# Fitting an Antibody to the Mixed Surface of Imm1

Some protein surfaces offer a binder one dominant feature, such as a deep greasy pocket or a cluster of charge. This one does not. The site on the immunity protein Imm1 from *Methylobacterium aquaticum* combines exposed hydrophobic side chains on β-strands, glutamines and glycines that offer hydrogen bonds, and acidic residues in the loops. An antibody must cover the greasy parts without leaving polar groups unsatisfied, and must place positive charge where the acids are.

The structures and binding outcomes described here were all computed by a structure prediction model; none was measured in a laboratory.

Target, Imm1: MPAPDADTARAALRSLDGAQISQLVADDEQGHVLLIGGGNEGRFVVNYLVNDDEHGFHVVNPDGTPEDVAVVTGGQLGSFRGDMVVGERLAVDALVHFIATGQRCGTLTWEQEF

Starting antibody, heavy and light variable domains: VH: QVQLQQSGAELVRPGTSVKISCKASGYRLRFNALGWVKQRPGHGLEWIGDINAFLRSINYNEKFKGKATLTADTSSSTAYMQLSSLTSEDSAVYFCATQLDGEYYWGQGTTLTVSS VL: DIQMTQSSSSFSVSLGDRTTITCKASEDVKKRLAWFQQKPGNAPRLLISGASNLATGVPSRFSGSGSGKDYTLSITSLQTEDVATYYCQQMATYQKTFGGGTKLEIK

Structure prediction before any mutation:
């Protein structure tokens, strides 16, 4: 399949309302998973999982607030480090790159969580 | 097709514990919160708590802290609720439920009877 | 803890009529509110999410409205299969509180 353009990825992420629809899951055939939660007020948490979820990474926003931020993901209100909460642009970059390659977007900063 | 299949009815003695299961299919349990609800005969619905296995996050209704313990086994796609120190007030139907893509799915219910 | 109050525990309504069921929250729940239908012996069924979004497969005679603390479920052209108990639930906080329920009966 051809990779989606940024407009298509942006539309998919804008369907997340951080309430009734609070999570997008993308998979590839190699067992890689990109998980994007949130959507309310343009706030997202982006996770990348490999090897049957044995290793997990999340996007870090160096401009994030020092305070924890509440974000609804997977139907549950959660508390996240402020630097784990990203805006739409970074979430779109992660999604477009993942659909094209199955990999983490190299222009983003990732932190291994487990 | 999203489905939540609960374990069967339980008849137990006061003071014991019981563990009710909820097997999820048609979606990934580890990425969506799964909640539990109590309904006593002639009473309304009472939210017990929910668990999000990916976030390792469990939220409880204060009334059920110490009574209910929520766990999940994502490898078997099964959530569990253990109820401890059972009394006749715990006799009820218990439901599991999950919200996915703007929809809400419920298990069929598990009837718990605590004999006096 | 947000308390959810449904104004009536039961209604009697004639077939074909319009009825409304109300739900009042003790605090602003920001439209994070769902309506469920439950018939005896069955699990609840989602009717409305996000205060006004009709769930898949639910007849269009059902609708939801409201904001802030005050929410309404409307049923137009009441039918026999609508005999049930109706619950609201707020999901704006970690404590996802239900209303006490409203039983709908046919005259």
């Amino acid at each position: 399949m051809p990779a989606p353009d940024a407009d298509t990825a942006r539309a998919a992420l804008r369907s997340l309302d951080g309430a009734q629809i609070s999570q997008l899951v993308a998979d590839d055939e190699q067992g890689h998973v990109l998980l994007i939660g949130g959507g309310n007020e343009g706030r997202f948490v982006v996770n990348y999982l490999v090897n049957d979820d044995e290793h997990g990474f999340h996007v870090v926003n160096p401009d994030g607030t020092p305070e924890d931020v509440a974000v609804v993901t997977g139907g549950q209100l959660g508390s996240f480090r402020g630097d784990m909460v990203v805006g739409e642009r970074l979430a779109v970059d992660a999604l477009v790159h993942f659909i094209a390659t199955g990999q983490r977007c190299g222009t983003l900063t990732w932190e291994q969580e487990f | 097709q999203v489905q939540l299949q609960q374990s069967g009815a339980e008849l137990v003695r006061p003071g014991t514990s019981v563990k009710i299961s909820c097997k999820a299919s048609g979606y990934r349990l580890r990425f969506n919160a799964l909640g539990w609800v109590k309904q006593r005969p002639g009473h309304g619905l009472e939210w017990i708590g929910d668990i999000n296995a990916f976030l390792r996050s469990i939220n409880y209704n204060e009334k059920f802290k110490g009574k209910a313990t929520l766990t999940a086994d994502t490898s078997s796609s099964t959530a569990y609720m253990q109820l401890s120190s059972l009394t006749s007030e715990d006799s009820a139907v218990y439901f599991c439920a999950t919200q996915l893509d703007g929809e809400y799915y419920w298990g069929q219910g598990t009837t718990l009877t605590v004999s006096s | 803890d947000i308390q959810m109050t449904q104004s009536s525990s039961s209604f009697s309504v004639s077939l074909g009529d319009r009825t409304t069921i109300t739900c009042k929250a003790s605090e602003d729940v920001k439209k994070r509110l769902a309506w469920f239908q439950q018939k005896p012996g069955n699990a609840p069924r989602l009717l409305i999410s996000g205060a006004s979004n009709l769930a898949t497969g639910v007849p269009s005679r059902f609708s939801g409205s409201g904001s802030g603390k005050d929410y309404t479920l409307s049923i137009t052209s009441l039918q026999t299969e609508d005999v049930a108990t109706y619950y609201c639930q707020q999901m704006a906080t970690y404590q996802k509180t239900f209303g006490g329920g409203t039983k709908l009966e046919i005259k």

Residues are numbered sequentially along each chain, not by an antibody numbering scheme.

In the starting model, the heavy chain did most of the work. Heavy Phe31 and Phe54 covered target Leu35 and Leu49, while heavy Leu55 lay against target Thr73 and Phe80. Heavy Arg28 and Arg30 formed salt bridges with target Asp27 and Asp53. Heavy Asp50 and Ser57 hydrogen-bonded to target Gln76. The light chain added Tyr94, against target Leu77, and Lys96, bonded to the backbone of target Gly75. Each edit below was made to the working design, meaning the best one so far.

## Heavy R30H

With R30H introduced in CDR-H1, the predicted affinity of the binder for the target fell sharply, and the working design stayed as it was. Arg30 had packed against target Asp53 and formed a salt bridge with it. The model gave no reliable placement for His30. Histidine is shorter than arginine and often uncharged near neutral pH, so a weaker hold on the aspartate is a likely reason.

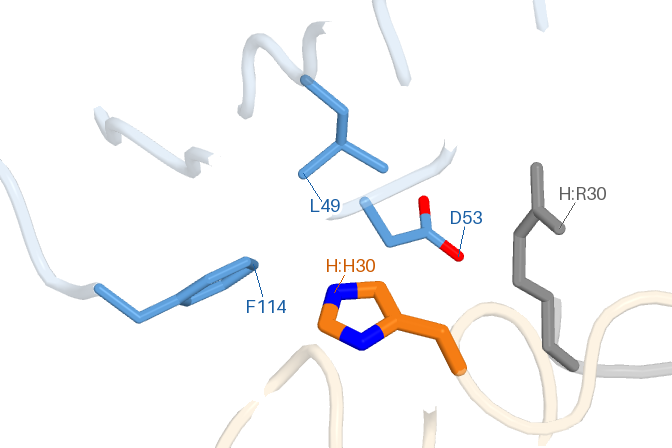
Close-up of heavy R30H, with the old side chain in gray, the new one in orange and target Leu49, Asp53 and Phe114 in blue. In every panel, a dashed line is a polar contact in that particular model; some don't hold up in repeat predictions, and the text doesn't count them.

## Heavy D50L

D50L, in CDR-H2, greatly weakened predicted binding to the target, so the edit was not kept. Asp50 had hydrogen-bonded to target Gln76, and the model could not place its replacement with confidence. Leucine has neither the negative charge nor the hydrogen-bonding ability of aspartate, and that loss probably contributed.

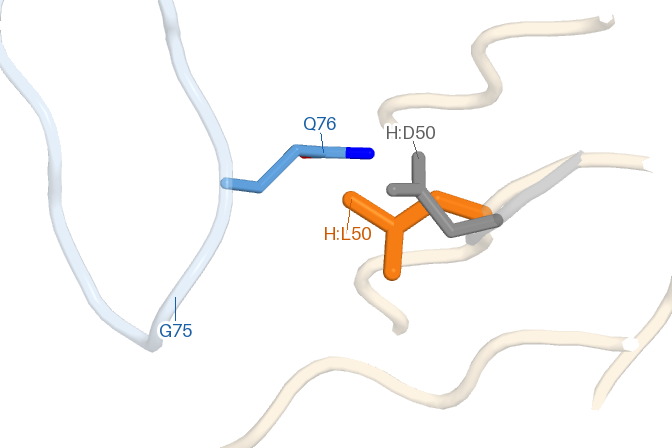
Heavy D50L laid onto the earlier design's pose, near target Gly75 and Gln76.

## Light S49K

With S49K, this binder was predicted to grip the target worse, and the edit was dropped. Ser49 is a light-chain framework residue that made only slight contact with target Gln20. No dependable position emerged for Lys49. One inference is that a long, charged side chain fits poorly where a small one had sat.

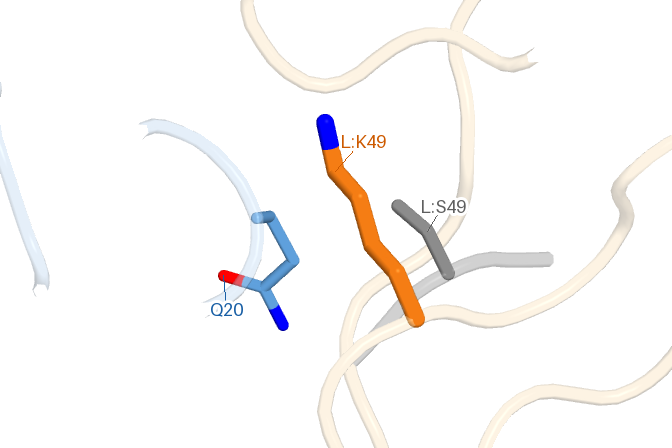
Close-up of light S49K beside target Gln20.

## Heavy R30P

With R30P introduced, the predicted affinity of the binder for the target fell, and Arg30 remained in the working design. The position was again the one facing target Asp53, and the modelled placement of Pro30 was too uncertain to interpret. Proline carries no charge and cannot form the salt bridge that arginine had made, which may account for the loss.

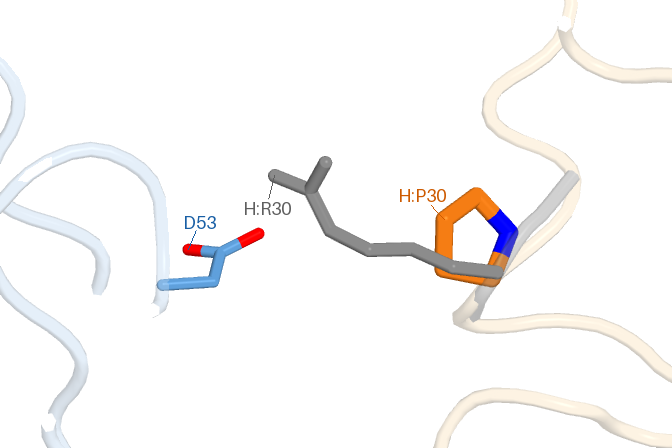
Heavy R30P laid onto the earlier design's pose, near target Asp53.

## Heavy I51V

I51V weakened predicted binding to the target, and the working design was unchanged. Ile51, in CDR-H2, had only grazed target Gln76, and the pose of Val51 was not confident. The two side chains are both hydrophobic and differ little in size. The recorded contacts do not explain why so mild an edit should cost affinity.

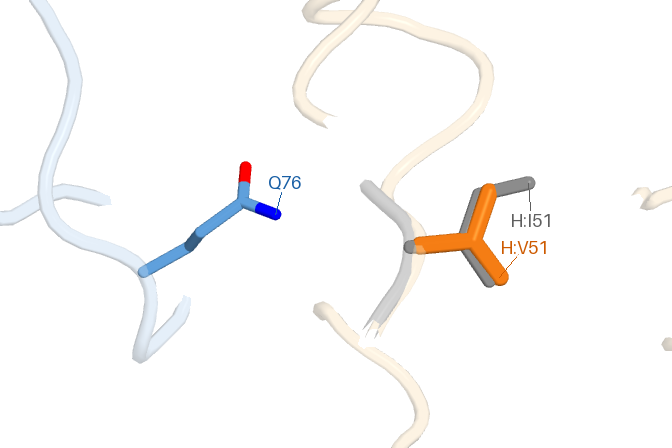
Heavy I51V laid onto the earlier design's pose, near target Gln76.

## Heavy S57Y

With S57Y, this binder was predicted to grip the target about the same, so the edit was not carried forward. Ser57, in CDR-H2, had bonded to target Gln76 through both its backbone and its side chain. Tyr57 kept the backbone bond, packed on target Gln76 and Gly78, and hydrogen-bonded to the backbone of target Ser79. Heavy Asn59 also gained a bond to the backbone of target Leu77. The new contacts may simply have offset the lost serine bond.

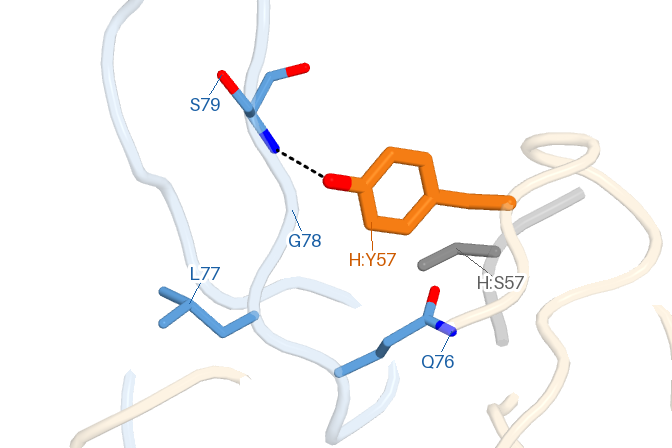
Close-up of heavy S57Y with target Gln76, Leu77, Gly78 and Ser79.

## Heavy D50Q

With D50Q introduced, the predicted affinity of the binder for the target fell sharply, and Asp50 stayed. This was a gentler test than leucine, because glutamine can still form hydrogen bonds. Even so, no trustworthy pose was found for it. Hydrogen-bonding ability alone therefore seems not to be enough here; glutamine is longer than aspartate and lacks its negative charge, and either difference could matter.

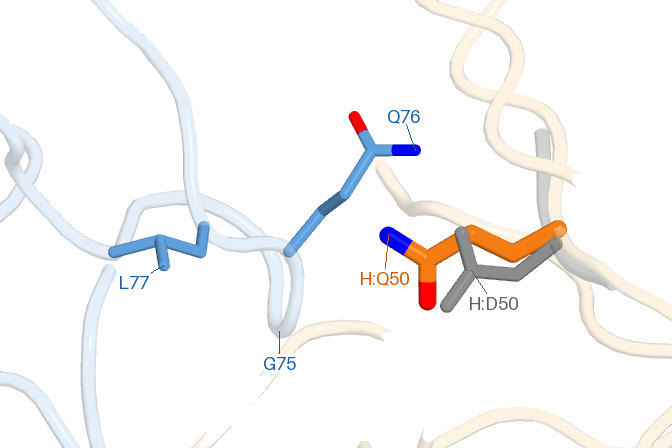
Heavy D50Q laid onto the earlier design's pose, near target Gly75, Gln76 and Leu77.

## Heavy R30K

R30K strengthened predicted binding to the target, and Lys30 became part of the working design. Lys30 kept both of arginine's interactions with target Asp53, the packing and the salt bridge. That fits the idea that a long, positively charged side chain suits this spot. Why lysine should surpass arginine is less clear. Heavy Asn59 gained a hydrogen bond to the backbone of target Leu77, but the same bond had appeared with S57Y without any predicted benefit.

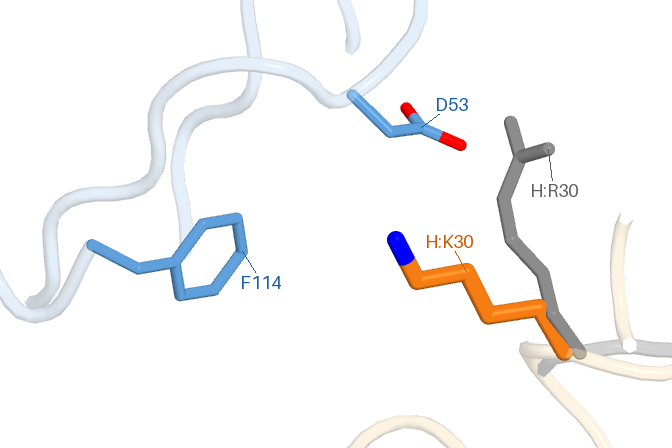
Close-up of heavy R30K with target Asp53 and Phe114.

## Light Y94K

With Y94K, this binder was predicted to grip the target better, and the edit joined R30K in the working design. Tyr94, in CDR-L3, had packed on target Leu77 and Gly78; Lys94 kept only the contact with Leu77, presumably through the greasy part of its chain. Elsewhere, heavy Arg56 gained a salt bridge with target Glu54, while heavy Lys30 lost its contacts with target Asp53. With gains and losses so mixed, the contacts do not settle the cause.

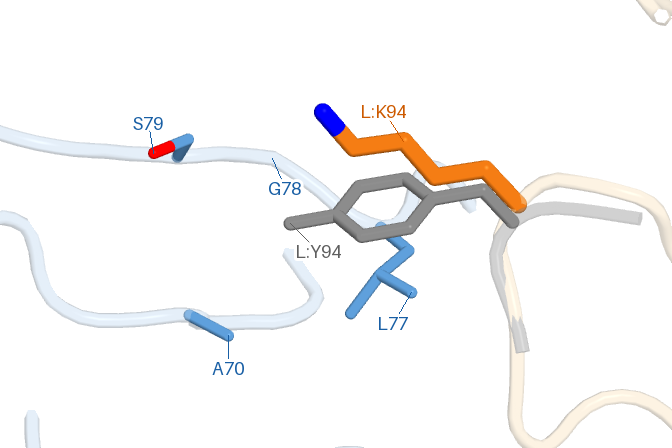
Close-up of light Y94K with target Ala70, Leu77, Gly78 and Ser79.

## Heavy D50W

With D50W introduced, the predicted affinity of the binder for the target fell sharply, and the edit was rejected. In the working design, Asp50 both hydrogen-bonded to and packed on target Gln76. Tryptophan had no confident placement. It is far bulkier than aspartate and uncharged, so it may not fit a position that had held a small, charged side chain.

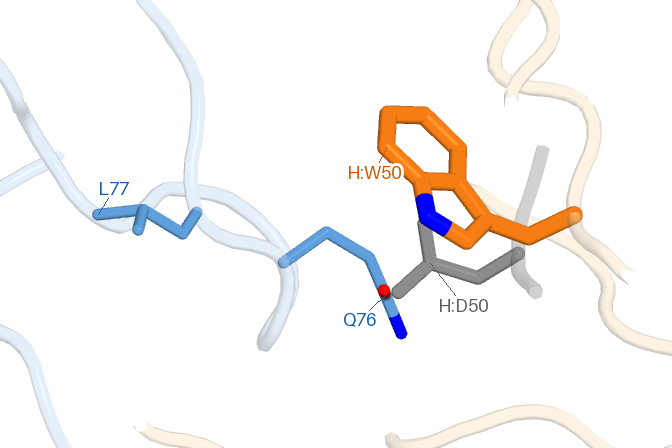
Close-up of heavy D50W with target Gln76 and Leu77.

## Heavy F54L

F54L weakened predicted binding to the target, and Phe54 was retained. Phe54, in CDR-H2, had covered target Leu35, Asn47 and Leu49. Leu54 still packed on the two leucines but lost Asn47, and the salt bridge between heavy Arg56 and target Glu54 disappeared as well. The smaller side chain's reduced coverage is a possible reason, though a tentative one.

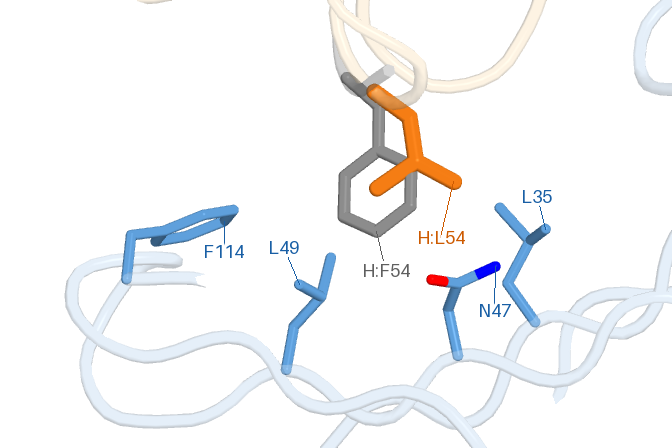
Close-up of heavy F54L with target Leu35, Asn47, Leu49 and Phe114.

## Heavy F54S

With F54S, this binder was predicted to grip the target about the same, so Phe54 again stayed. That is surprising beside F54L, since Ser54 only skimmed target Leu35, Leu49 and Phe114. Other contacts shifted: heavy Lys30 regained its salt bridge with target Asp53, heavy Leu55 exchanged target Phe80 for Asn47, and heavy Arg56 exchanged its salt bridge with target Glu54 for a hydrogen bond to the backbone of target Asp53. These changes may have compensated, but lost coverage alone cannot explain both edits.

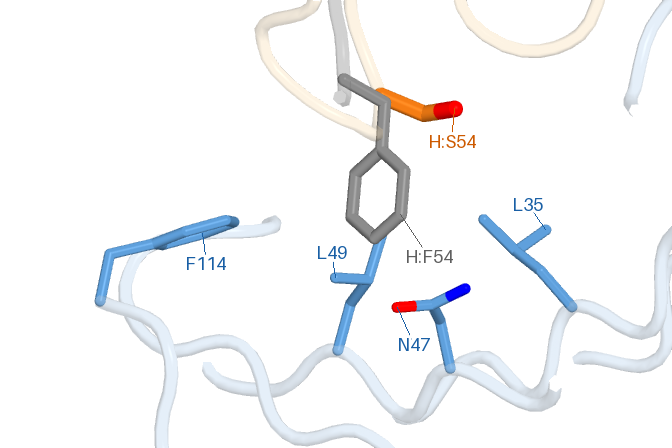
Close-up of heavy F54S with target Leu35, Asn47, Leu49 and Phe114.

## Heavy N52L

With N52L introduced, the predicted affinity of the binder for the target rose, and Leu52 entered the working design. Asn52, in CDR-H2, had packed on target Gln76 alone; Leu52 packed on both Gln76 and Thr73. Greater hydrophobic contact is a reasonable explanation. Other changes came with it: heavy Lys30 regained its salt bridge with target Asp53, and heavy Arg56 left target Glu54 to pack on target Phe114.

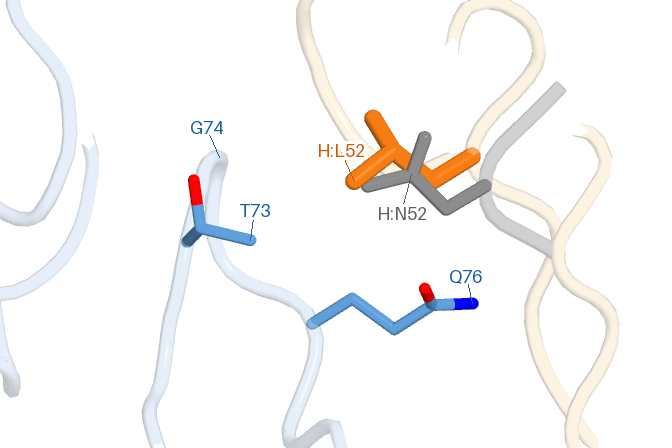
Close-up of heavy N52L with target Thr73, Gly74 and Gln76.

## Light A92L

A92L left predicted binding to the target unchanged, and the edit was not kept. Ala92, in CDR-L3, made only a fleeting contact with target Leu77, and the larger Leu92 did no more. Light Arg32 lost a hydrogen bond to the backbone of target Gly18, with no visible effect on the prediction. Extra greasy bulk probably gains little where it does not reach the target.

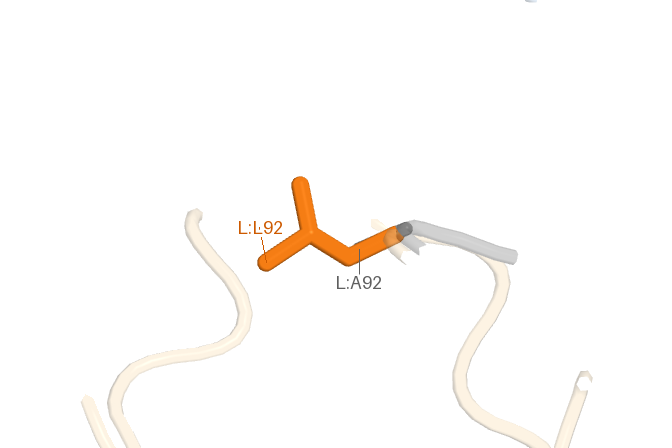
Close-up of light A92L, where no target residue lies close enough to be drawn.

## Heavy I58F

With I58F, this binder was predicted to grip the target about the same, and Ile58 stayed. The residue lies in CDR-H2 at the fringe of the interface, lightly touching target Gln76. Phe58 touched it just as lightly. The unchanged contact fits the unchanged prediction.

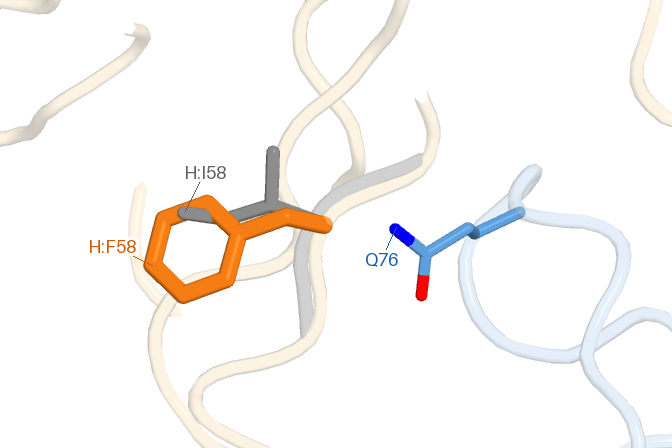
Close-up of heavy I58F beside target Gln76.

## Heavy N32F

With N32F introduced, the predicted affinity of the binder for the target rose, and the edit was carried forward. Asn32, in CDR-H1, had made slight contact with target Gln23 and Gly74. Phe32 packed firmly on both. Its larger, aromatic side chain probably covers more of the surface that asparagine had left exposed.

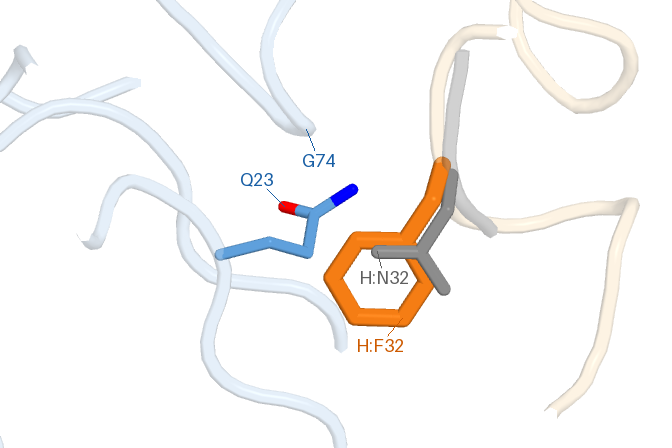
Close-up of heavy N32F with target Gln23 and Gly74.

## The final design

The best design overall combined heavy R30K, N52L and N32F with light Y94K. Its predicted binding was far stronger than that of the starting antibody, and its modelled interface was confident.

Final antibody, heavy and light variable domains: VH: QVQLQQSGAELVRPGTSVKISCKASGYRLKFFALGWVKQRPGHGLEWIGDILAFLRSINYNEKFKGKATLTADTSSSTAYMQLSSLTSEDSAVYFCATQLDGEYYWGQGTTLTVSS VL: DIQMTQSSSSFSVSLGDRTTITCKASEDVKKRLAWFQQKPGNAPRLLISGASNLATGVPSRFSGSGSGKDYTLSITSLQTEDVATYYCQQMATKQKTFGGGTKLEIK

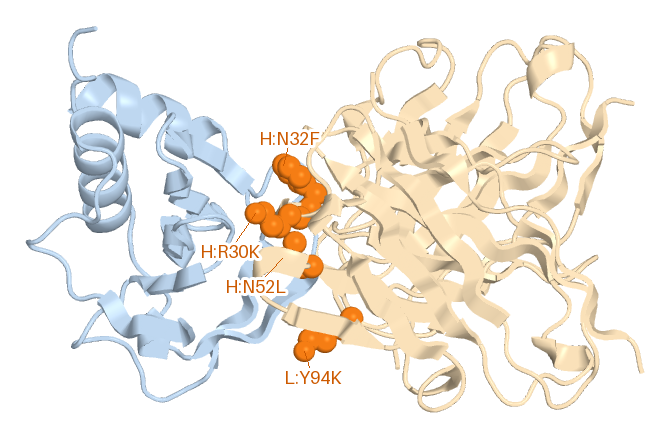
The whole final complex, with the target in pale blue, the antibody in pale orange and the side chains that differ from the start as orange spheres.

## What this target wants from a binder

The predictions favor an antibody that binds mainly through heavy CDR-H1 and CDR-H2. Heavy position 30, facing target Asp53, calls for a long, positively charged side chain: lysine was favored over arginine, while histidine and proline were poor. Heavy position 50, beside target Gln76, should remain aspartate, because leucine, glutamine and tryptophan were all predicted to be severely damaging.

Between these polar anchors, added contact surface helped. Leucine at heavy 52, against target Thr73 and Gln76, and phenylalanine at heavy 32, against target Gln23 and Gly74, were each favored over asparagine. Added bulk brought no predicted gain at heavy 58 or light 92, where it made no better contact. Heavy 57 accepted serine or tyrosine equally.

Some positions call for caution. At heavy 54, phenylalanine was favored over leucine but not clearly over serine, so the need for a large greasy group there is unproven. Isoleucine was preferred to valine at heavy 51 for no evident reason. On the light chain, lysine was favored at position 94 but not at 49, where the small serine did better, so positive charge is not a universal remedy. Heavy Arg28 and Phe31 and light Lys96 also make contacts in the final model, but they were never varied, so their importance remains an inference.